Q: The target is the carboxypeptidase-like regulatory domain-containing protein from Fulvivirga.

Target sequence: MISSFAVSHKNSYPKAADLSDGSRICLAKTEFMSISGIVISGNGIPLGHASILSPDHDQVTSTSLTGQFSITAPVNGLLEVSCQGHKTMTVTINHSSFLLIMLQPDGL

Starting nanobody, numbered sequentially along the chain: EVQLQASGGGLVQAGGSLRLSCAASRSAFDGSVFGWYRQAPGKQRELVASIDSSGQPQYPDSVKGRFAISRDNAENTVYLQMNSLKPEDTAVYYCNTIDEGFDNFWGQGTQVTVSS

Computed backbone of the complex, before any changes:
């Protein structure tokens, strides 16, 4: 759910376009946020070199050797998280600035 | 400082239910991810539930559908509801939080014993 249309989080927003005739079309840009987090296997071990993709923002990053990542993505967007030996997972951001993402090992 | 206190363990028959509680200091609760882990004798510790600040839970397949994590922000407390318990669920259960600085904090364990 988009909680606010033209708004609020610093450094994720261009200025809203000004509406010259008072018309209020939905100029609310997709609200973006910096998201950090950790990717782990189901046993609690951090997963390095996991891929984090924000498909709605065309951004990709990877986790550090300690499983940590940071990415800019829409506040209610999706992240695709993958790591060799584990099932790929899609995670809803849902306005969370800090995520723990648990990947299940490939069961075949 | 971050403080976690787990409680609610005990002896229960197979098929039964148990609810664990993890009381957290207020400083632990803001923006944090909480998890429940368990460790049986001679086995590696495993994550059995996590919940983020938005209340979104995650579970491994071994407990999905039987365990439910929840958080009560007003009480600074995280819960683990365990249903349809099996002898294989016997373990010491720990609550954990990870802050935005990636530091882990652990509570004392609480024993859960499921008899057949």
């Amino acid at each position: 759910m988009i909680s606010s249309f033209a708004v609020s989080h610093k450094n994720s927003y261009p200025k809203a376009a000004d509406l010259s005739d008072g018309s209020r079309i939905c100029l609310a840009k997709t609200e973006f946020m910096s998201i950090s987090g950790i990717v782990i296997s189901g046993n609690g071990i951090p997963l390095g070199h996991a891929s984090i993709l924000s498909p709605d923002h065309d951004q990709v990053t990877s986790t550090s050797l300690t499983g940590q990542f940071s990415i800019t993505a829409p506040v209610n967007g999706l992240l695709e998280v993958s790591c060799q030996g584990h099932k790929t997972m899609t995670v809803t951001i849902n306005h969370s600035s800090f995520l723990l993402i648990m990947l299940q090992p490939d069961g075949l | 400082e971050v403080q976690l206190q787990a409680s609610g363990g005990g002896l229960v028959q197979a098929g039964g239910s148990l609810r664990l509680s993890c009381a957290a200091s207020r400083s632990a609760f803001d923006g944090s991810v909480f998890g429940w882990y368990r460790q049986a004798p001679g086995k590696q510790r495993e994550l059995v539930a996590s919940i983020d600040s938005s209340g979104q839970p995650q579970y491994p397949d071994s407990v999905k559908g039987r365990f439910a994590i929840s958080r009560d922000n007003a009480e600074n407390t995280v819960y683990l509801q365990m249903n349809s318990l099996k002898p294989e669920d016997t373990a010491v259960y720990y609550c954990n939080t990870i802050d935005e600085g990636f530091d882990n904090f652990w509570g004392q364990g609480t024993q859960v014993t499921v008899s057949s």

A: All the structures and binding effects discussed here are computed predictions, not measurements.

Q: Do G31N, D52E and S53R make the binder less effective at binding the target?

A: No, it is predicted to be about equally effective. In CDR2, Asp52 only grazes the target's Ser96, Phe98 and Leu99, while the longer glutamate hydrogen-bonds to Ser96. The binder's Tyr59 backbone also gains a bond to target Gln104. However, Asn31 in CDR1 and Arg53 in CDR2 give up faint contacts with target Phe98 and Ser96, respectively. The starting design remains the incumbent, the best so far.

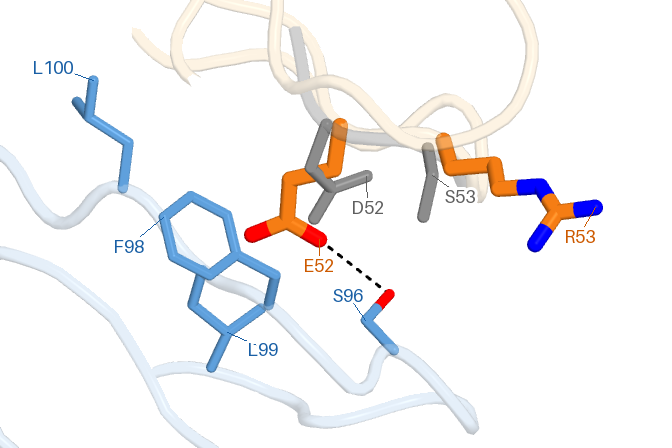
D52E and S53R beside target Ser96, Phe98, Leu99 and Leu100, with old side chains gray, new ones orange and target residues blue. Each close-up shows one of several predicted models, with close polar atoms joined by dashes; the description keeps to bonds found in a majority of the models.

Q: What happens to binding if S54T and I98L are introduced?

A: Predicted binding drops sharply, and the mutant has no reliable pose. In the incumbent, Ser54 of CDR2 hydrogen-bonds to target Ser96, and Ile98 of CDR3 rests against target Phe98. Both replacements preserve the general chemistry, so these contacts don't explain the loss.

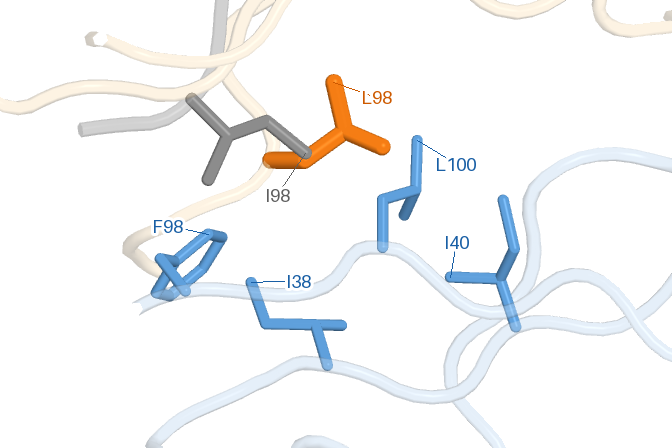
I98L with target Ile38, Ile40, Phe98 and Leu100.

Q: Is binding enhanced by S54A, I98K and E100I?

A: No, it is predicted to be greatly diminished, with no dependable placement. Alanine lacks the hydroxyl that bonds to target Ser96, and lysine brings a charge toward target Phe98. The binder's Glu100, in CDR3, lies against that ring and hydrogen-bonds to target Ser97, a bond isoleucine's side chain cannot make. Any of these could contribute.

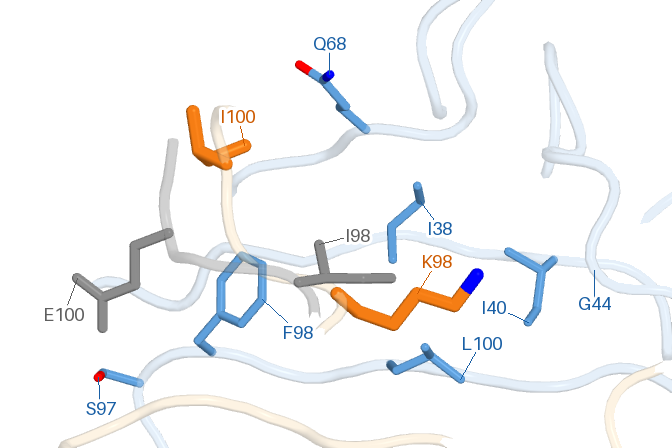
E100I and I98K overlaid on the incumbent's pose, near target Ile38, Ser97, Phe98 and Leu100.

Q: Do D52T, D99R and E100R make the binder less effective?

A: Yes, far less in the prediction, which leaves its position uncertain. The binder's Asp52 and Asp99 only brush the target, whereas Glu100 engages target Ser97 and Phe98. Removing these acidic groups and adding neighboring arginines shifts the charge considerably, which may not suit this uncharged patch.

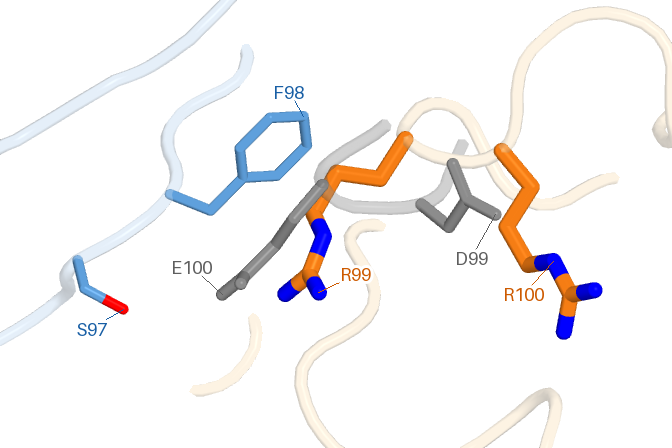
E100R and D99R overlaid on the incumbent's pose, beside target Ser97 and Phe98.

Q: With S54T, Q56N and E100P, what happens to binding?

A: Predicted binding increases, and this mutant becomes the incumbent. Thr54 leans on target Ser96 where serine made a hydrogen bond. In CDR2, Gln56 grazed target Thr92 and Asn94, and asparagine grazes only Thr92. Pro100 gives up the bond to target Ser97 but stays against Phe98. Proline may stiffen CDR3 while offering the aromatic ring a nonpolar face, though no replacement is tested alone.

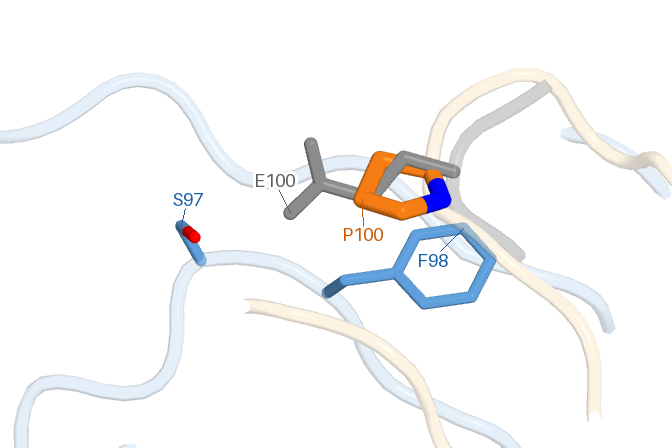
E100P beside target Ser97 and Phe98.

Q: Is binding enhanced by V33I, G101S and F102D?

A: No, it is predicted to be much weaker, without a settled pose. Val33 in CDR1 sits against target Phe98 and Leu100, and the binder's Gly101 has no lasting contact. Phe102 in CDR3 covers target Gly37, Gln68 and Phe98, so trading its broad ring for a small charged group is a plausible cause.

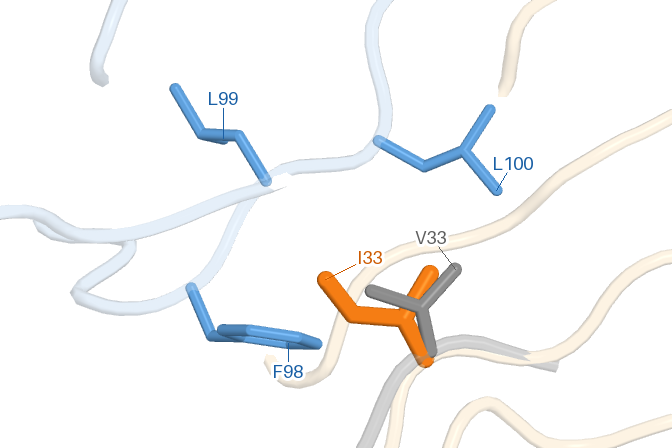
V33I overlaid on the incumbent's pose, near target Phe98, Leu99 and Leu100.

Q: Do T54Y, D99Y and P100I make the binder less effective?

A: Yes, it is predicted to be far less effective, and no convincing complex forms. The incumbent has Thr54 against target Ser96, Pro100 against target Phe98, and Asp99 just brushing that ring. The tyrosines may be too bulky, and isoleucine releases proline's constraint on the loop.

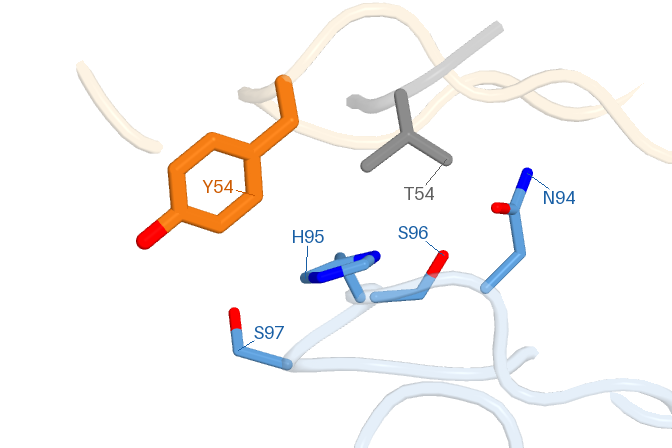
T54Y beside target Asn94, His95, Ser96 and Ser97.

Q: What happens to binding with I98L and D99S?

A: Modelled binding falls steeply, with no trustworthy pose. The binder's Ile98 presses on target Phe98, while Asp99 scarcely reaches it. Leucine stays hydrophobic and serine stays polar, so the contacts offer no clear reason.

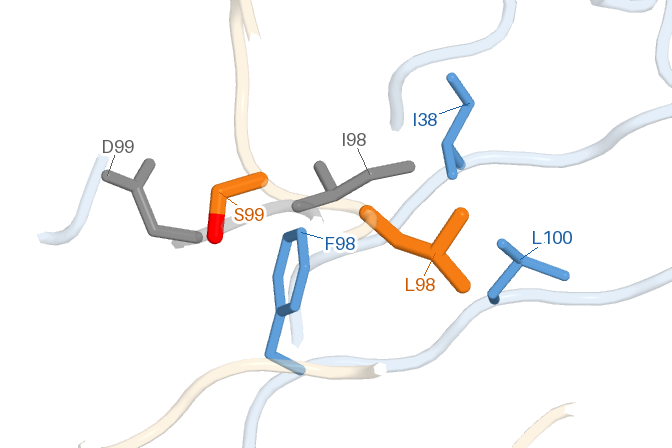
I98L and D99S overlaid on the incumbent's pose, near target Ile38, Phe98 and Leu100.

Q: Do G31V and P100T enhance binding?

A: No, predicted binding is greatly diminished and the placement is unreliable. The binder's Gly31 skims target Phe98, and Pro100 rests on it. Valine restricts a flexible backbone position, while threonine frees a rigid one and adds a hydroxyl. Either could disturb the loops around that ring.

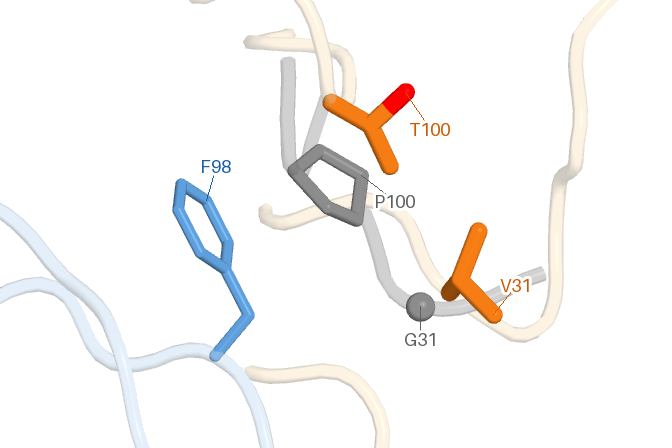
P100T and G31V overlaid on the incumbent's pose, beside target Phe98.

Q: Do S50Q and I98L make the binder less effective?

A: Yes, far less by prediction, with no well-defined pose. Ser50 in CDR2 lightly touches target Leu100, and the binder's Ile98 meets target Phe98. A longer polar glutamine may fit poorly beside the target's leucine, but its effect cannot be separated from that of I98L.

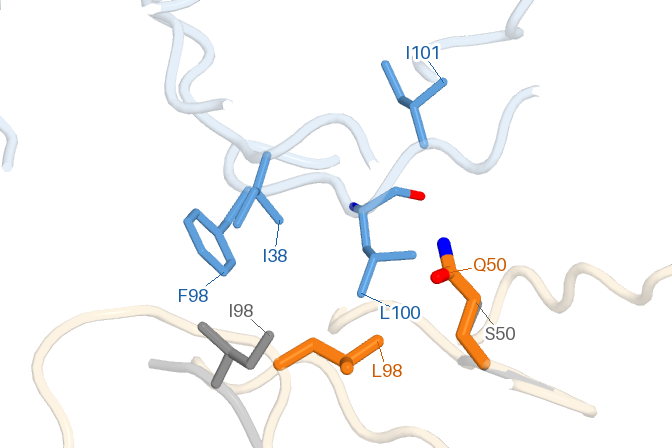
I98L and S50Q overlaid on the incumbent's pose, near target Ile38, Phe98, Leu100 and Ile101.

Q: If P57T and G101S go in, what happens to binding?

A: Predicted binding increases, making this the new incumbent. Neither position 57 in CDR2 nor 101 in CDR3 holds a steady target contact, before or after. Instead, the binder's Thr54 gains hydrogen bonds with target Asn94, and Asn56 bonds to the backbone of target Thr92, although Gln58 loses its packing against target Met102. The benefit seems indirect, perhaps because removing proline lets CDR2 settle differently.

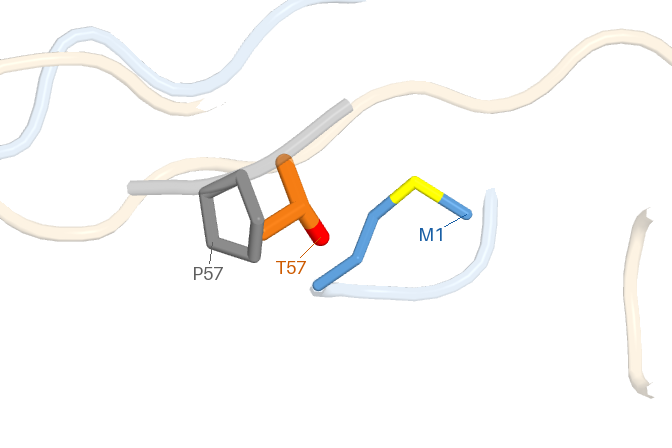
P57T with target Met1.

Q: Is binding enhanced by G31P, S50R and T54N?

A: No, it is predicted to be severely diminished, and the pose is unresolved. The binder's Gly31 and Ser50 only skim target Phe98 and Leu100, respectively. Proline could distort CDR1, and arginine brings bulk and charge to a hydrophobic spot. Asparagine may also fail to reproduce Thr54's fit against target Asn94 and Ser96.

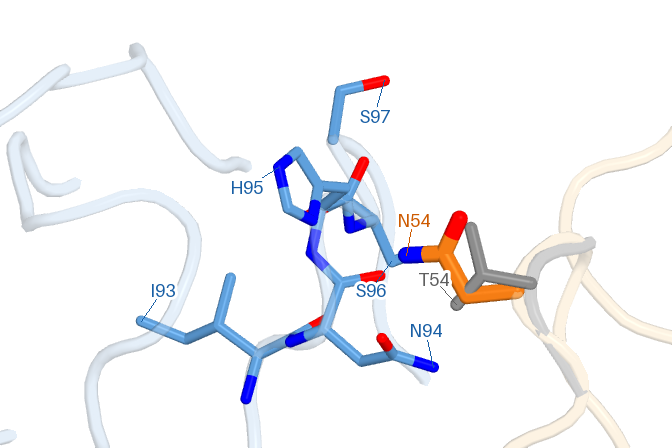
T54N overlaid on the incumbent's pose, beside target Ile93 through Ser97.

Q: Do V33F, T54L and P100L make the binder less effective?

A: Yes, the prediction is far worse, with no credible placement. Each replacement enlarges a contacting side chain: Val33 meets target Phe98 and Leu100, Pro100 meets Phe98, and Thr54 meets target Asn94 and Ser96. Crowding is possible, and leucine lacks threonine's hydroxyl for that polar loop.

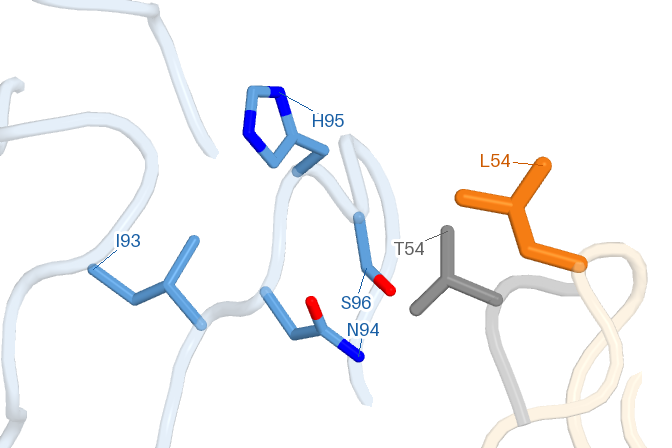
T54L beside target Ile93, Asn94, His95 and Ser96.

Q: What do G31K, V33I and T54S do to binding?

A: Predicted binding decreases. Lys31 grazes target Phe98 as glycine did, and Ile33 adds target Leu99 to valine's contacts. Ser54 bonds to target Ser96 but loses threonine's bonds with Asn94.

Elsewhere, the binder's Glu46, Ser50 and Gln58 gain packing on target Asn43, Leu100 and Met102, respectively. Its Leu47 leaves Met102, and Asp52 and Asn56 lose bonds to target Ser96 and Thr92. The added packing apparently does not make up for the lost CDR2 hydrogen bonds.

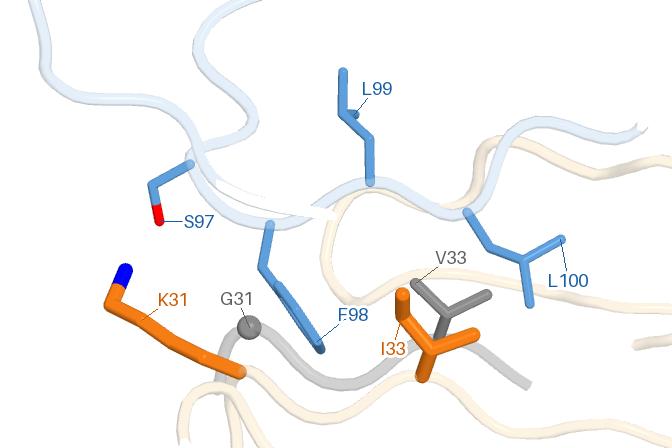
V33I and G31K near target Ser97, Phe98, Leu99 and Leu100.

Q: Is binding enhanced by S50M, Q58M and I98S?

A: No, it is predicted to be far weaker, with no secure pose. Gln58 in CDR2 lies against target Met89 and Ile101 and hydrogen-bonds to the backbone of Leu100 and Met102, which methionine's side chain cannot match. Serine at binder position 98 removes hydrophobic bulk from target Ile38 and Phe98, while Met50 may crowd target Leu100.

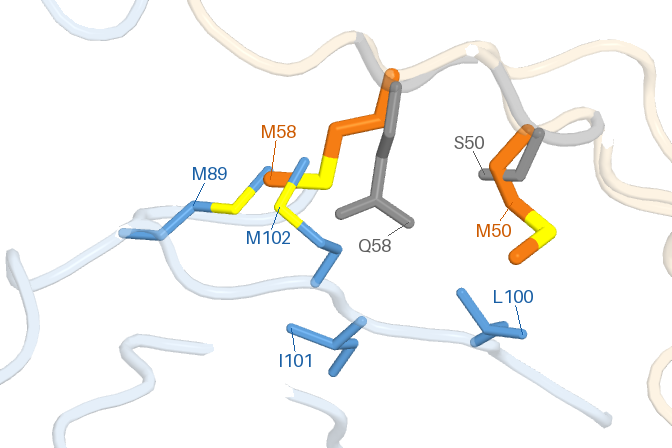
Q58M and S50M overlaid on the incumbent's pose, near target Met89, Leu100, Ile101 and Met102.

Q: Do Q58Y, P100V and F102L make the binder less effective?

A: Yes, it is predicted to be much less effective and cannot be placed reliably. Tyrosine lacks the amide that Gln58 offers the target's backbone, and valine replaces the proline on target Phe98. Leucine offers less surface than the binder's Phe102, which spans target Gly37, Ile38, Gln68 and Phe98. The individual costs are unknown.

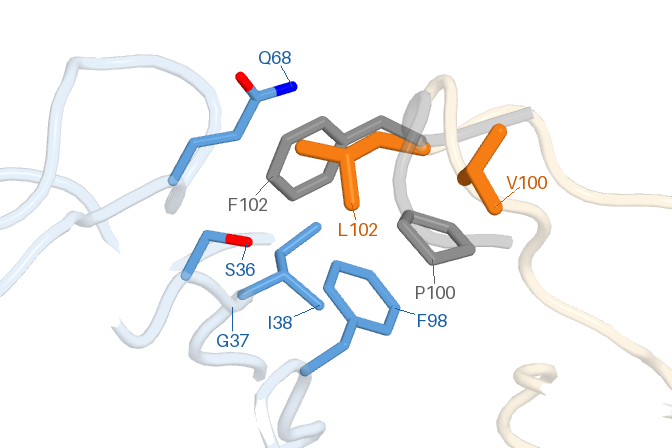
F102L and P100V overlaid on the incumbent's pose, near target Gly37, Ile38, Gln68 and Phe98.

Q: What happens to binding with I98L, D99N and N104Q?

A: Predicted binding increases, and this mutant takes over as incumbent. Among these CDR3 residues, Leu98 keeps isoleucine's contact with target Phe98 but not Ile38. Asn99 grazes Phe98 as aspartate did, and position 104 has no steady contact either way. The contacts don't explain the gain. Since I98L also appears in much poorer mutants, its effect probably depends on the surrounding sequence.

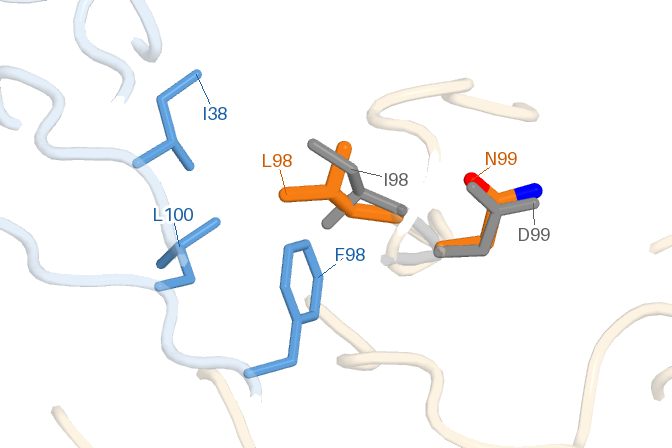
I98L and D99N near target Ile38, Phe98 and Leu100.

Q: Do D52N and P100I enhance binding?

A: No, predicted binding is diminished. Asn52 retains aspartate's bond to target Ser96, and Ile100 touches target Phe98 as proline did. However, the binder's Thr54 trades its bonds with target Asn94 for a bond to Ser96, and Asn56 loses its bond to the backbone of target Ile93. That rearrangement of CDR2 may be the cost.

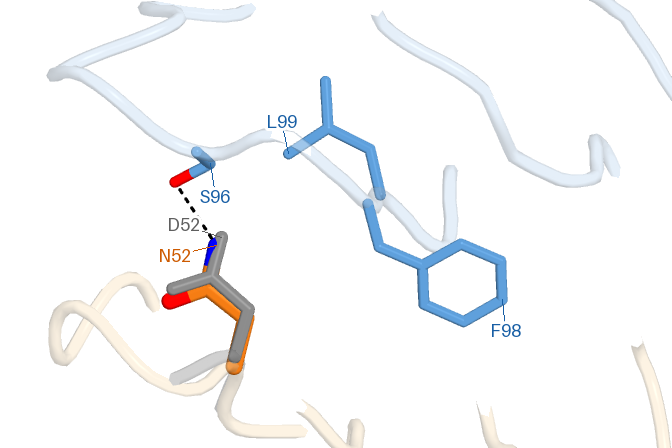
D52N beside target Ser96, Phe98 and Leu99.

Q: Do G31V, D52N and N56S make the binder less effective?

A: Yes, it is predicted to be less effective. Val31 still grazes target Phe98, and Asn52 still bonds to target Ser96. The shorter Ser56, though, loses asparagine's bonds to target Asn94 and the backbone of Thr92 and Ile93. The binder's Gln58 gains contact with target Met102, while Phe102 leaves target Ile38.

Thr54 again switches its bonding from target Asn94 to Ser96. Both D52N mutants show this, suggesting that aspartate helps position CDR2.

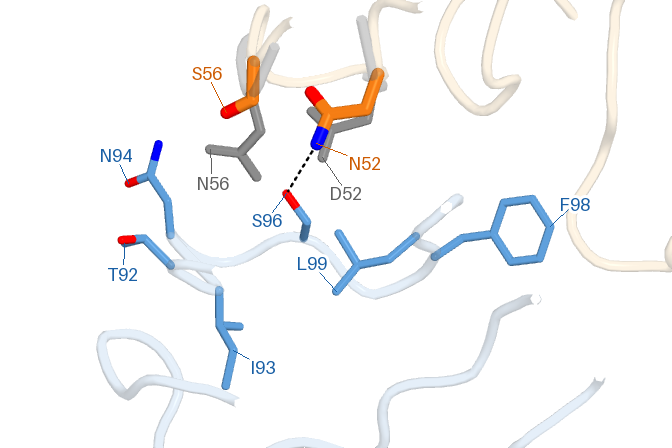
N56S and D52N near target Thr92, Ile93, Asn94 and Ser96.

Q: Which design is best overall?

A: The incumbent carrying S54T, Q56N, P57T, I98L, D99N, E100P, G101S and N104Q. It is predicted to bind far better than the starting design, with a confidently modelled interface.

Final sequence: EVQLQASGGGLVQAGGSLRLSCAASRSAFDGSVFGWYRQAPGKQRELVASIDSTGNTQYPDSVKGRFAISRDNAENTVYLQMNSLKPEDTAVYYCNTLNPSFDQFWGQGTQVTVSS

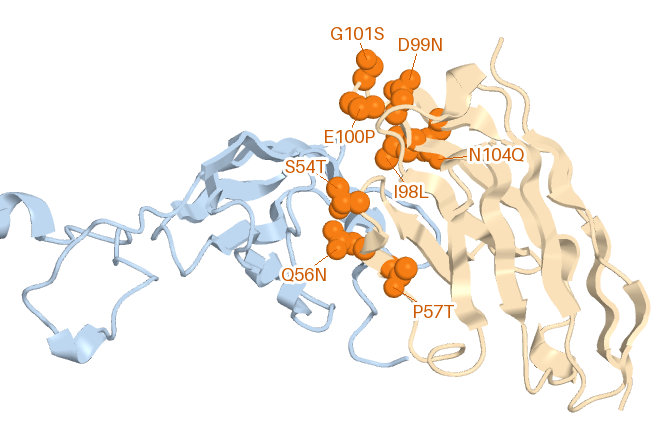
The whole final complex, with the target pale blue, the binder pale orange and side chains that differ from the start as orange spheres.

Q: What does this target want from a binder?

A: The predictions favor nonpolar side chains around the target's Phe98. The binder supplies Val33, which also meets target Leu100, together with Leu98, Pro100 and an aromatic Phe102 that extends to target Gly37, Ile38 and Gln68.

They also favor compact polar groups in CDR2: Asp52 for target Ser96, Thr54 for Asn94 and Ser96, and Asn56 for Thr92 through Asn94. The longer amide of Gln58 reaches the backbone of target Leu100 and Met102.

The framework contributes too. Its Leu47 and Pro60 rest on target Met102, Leu47 makes a backbone bond with target Gly42, Gln44 bonds to target Asn43, and Asp61 forms a salt bridge with target Lys87.

The predictions disfavor mutants with larger residues at binder positions 33 and 50, bulky ones at 54, polar or charged ones at 98, or the loss of Gln58, Pro100 or Phe102. Because the replacements come in groups, these preferences are inferences. The most consistent one is to preserve CDR2's hydrogen bonds along target Thr92 through Asn94 while keeping the target's Phe98 covered.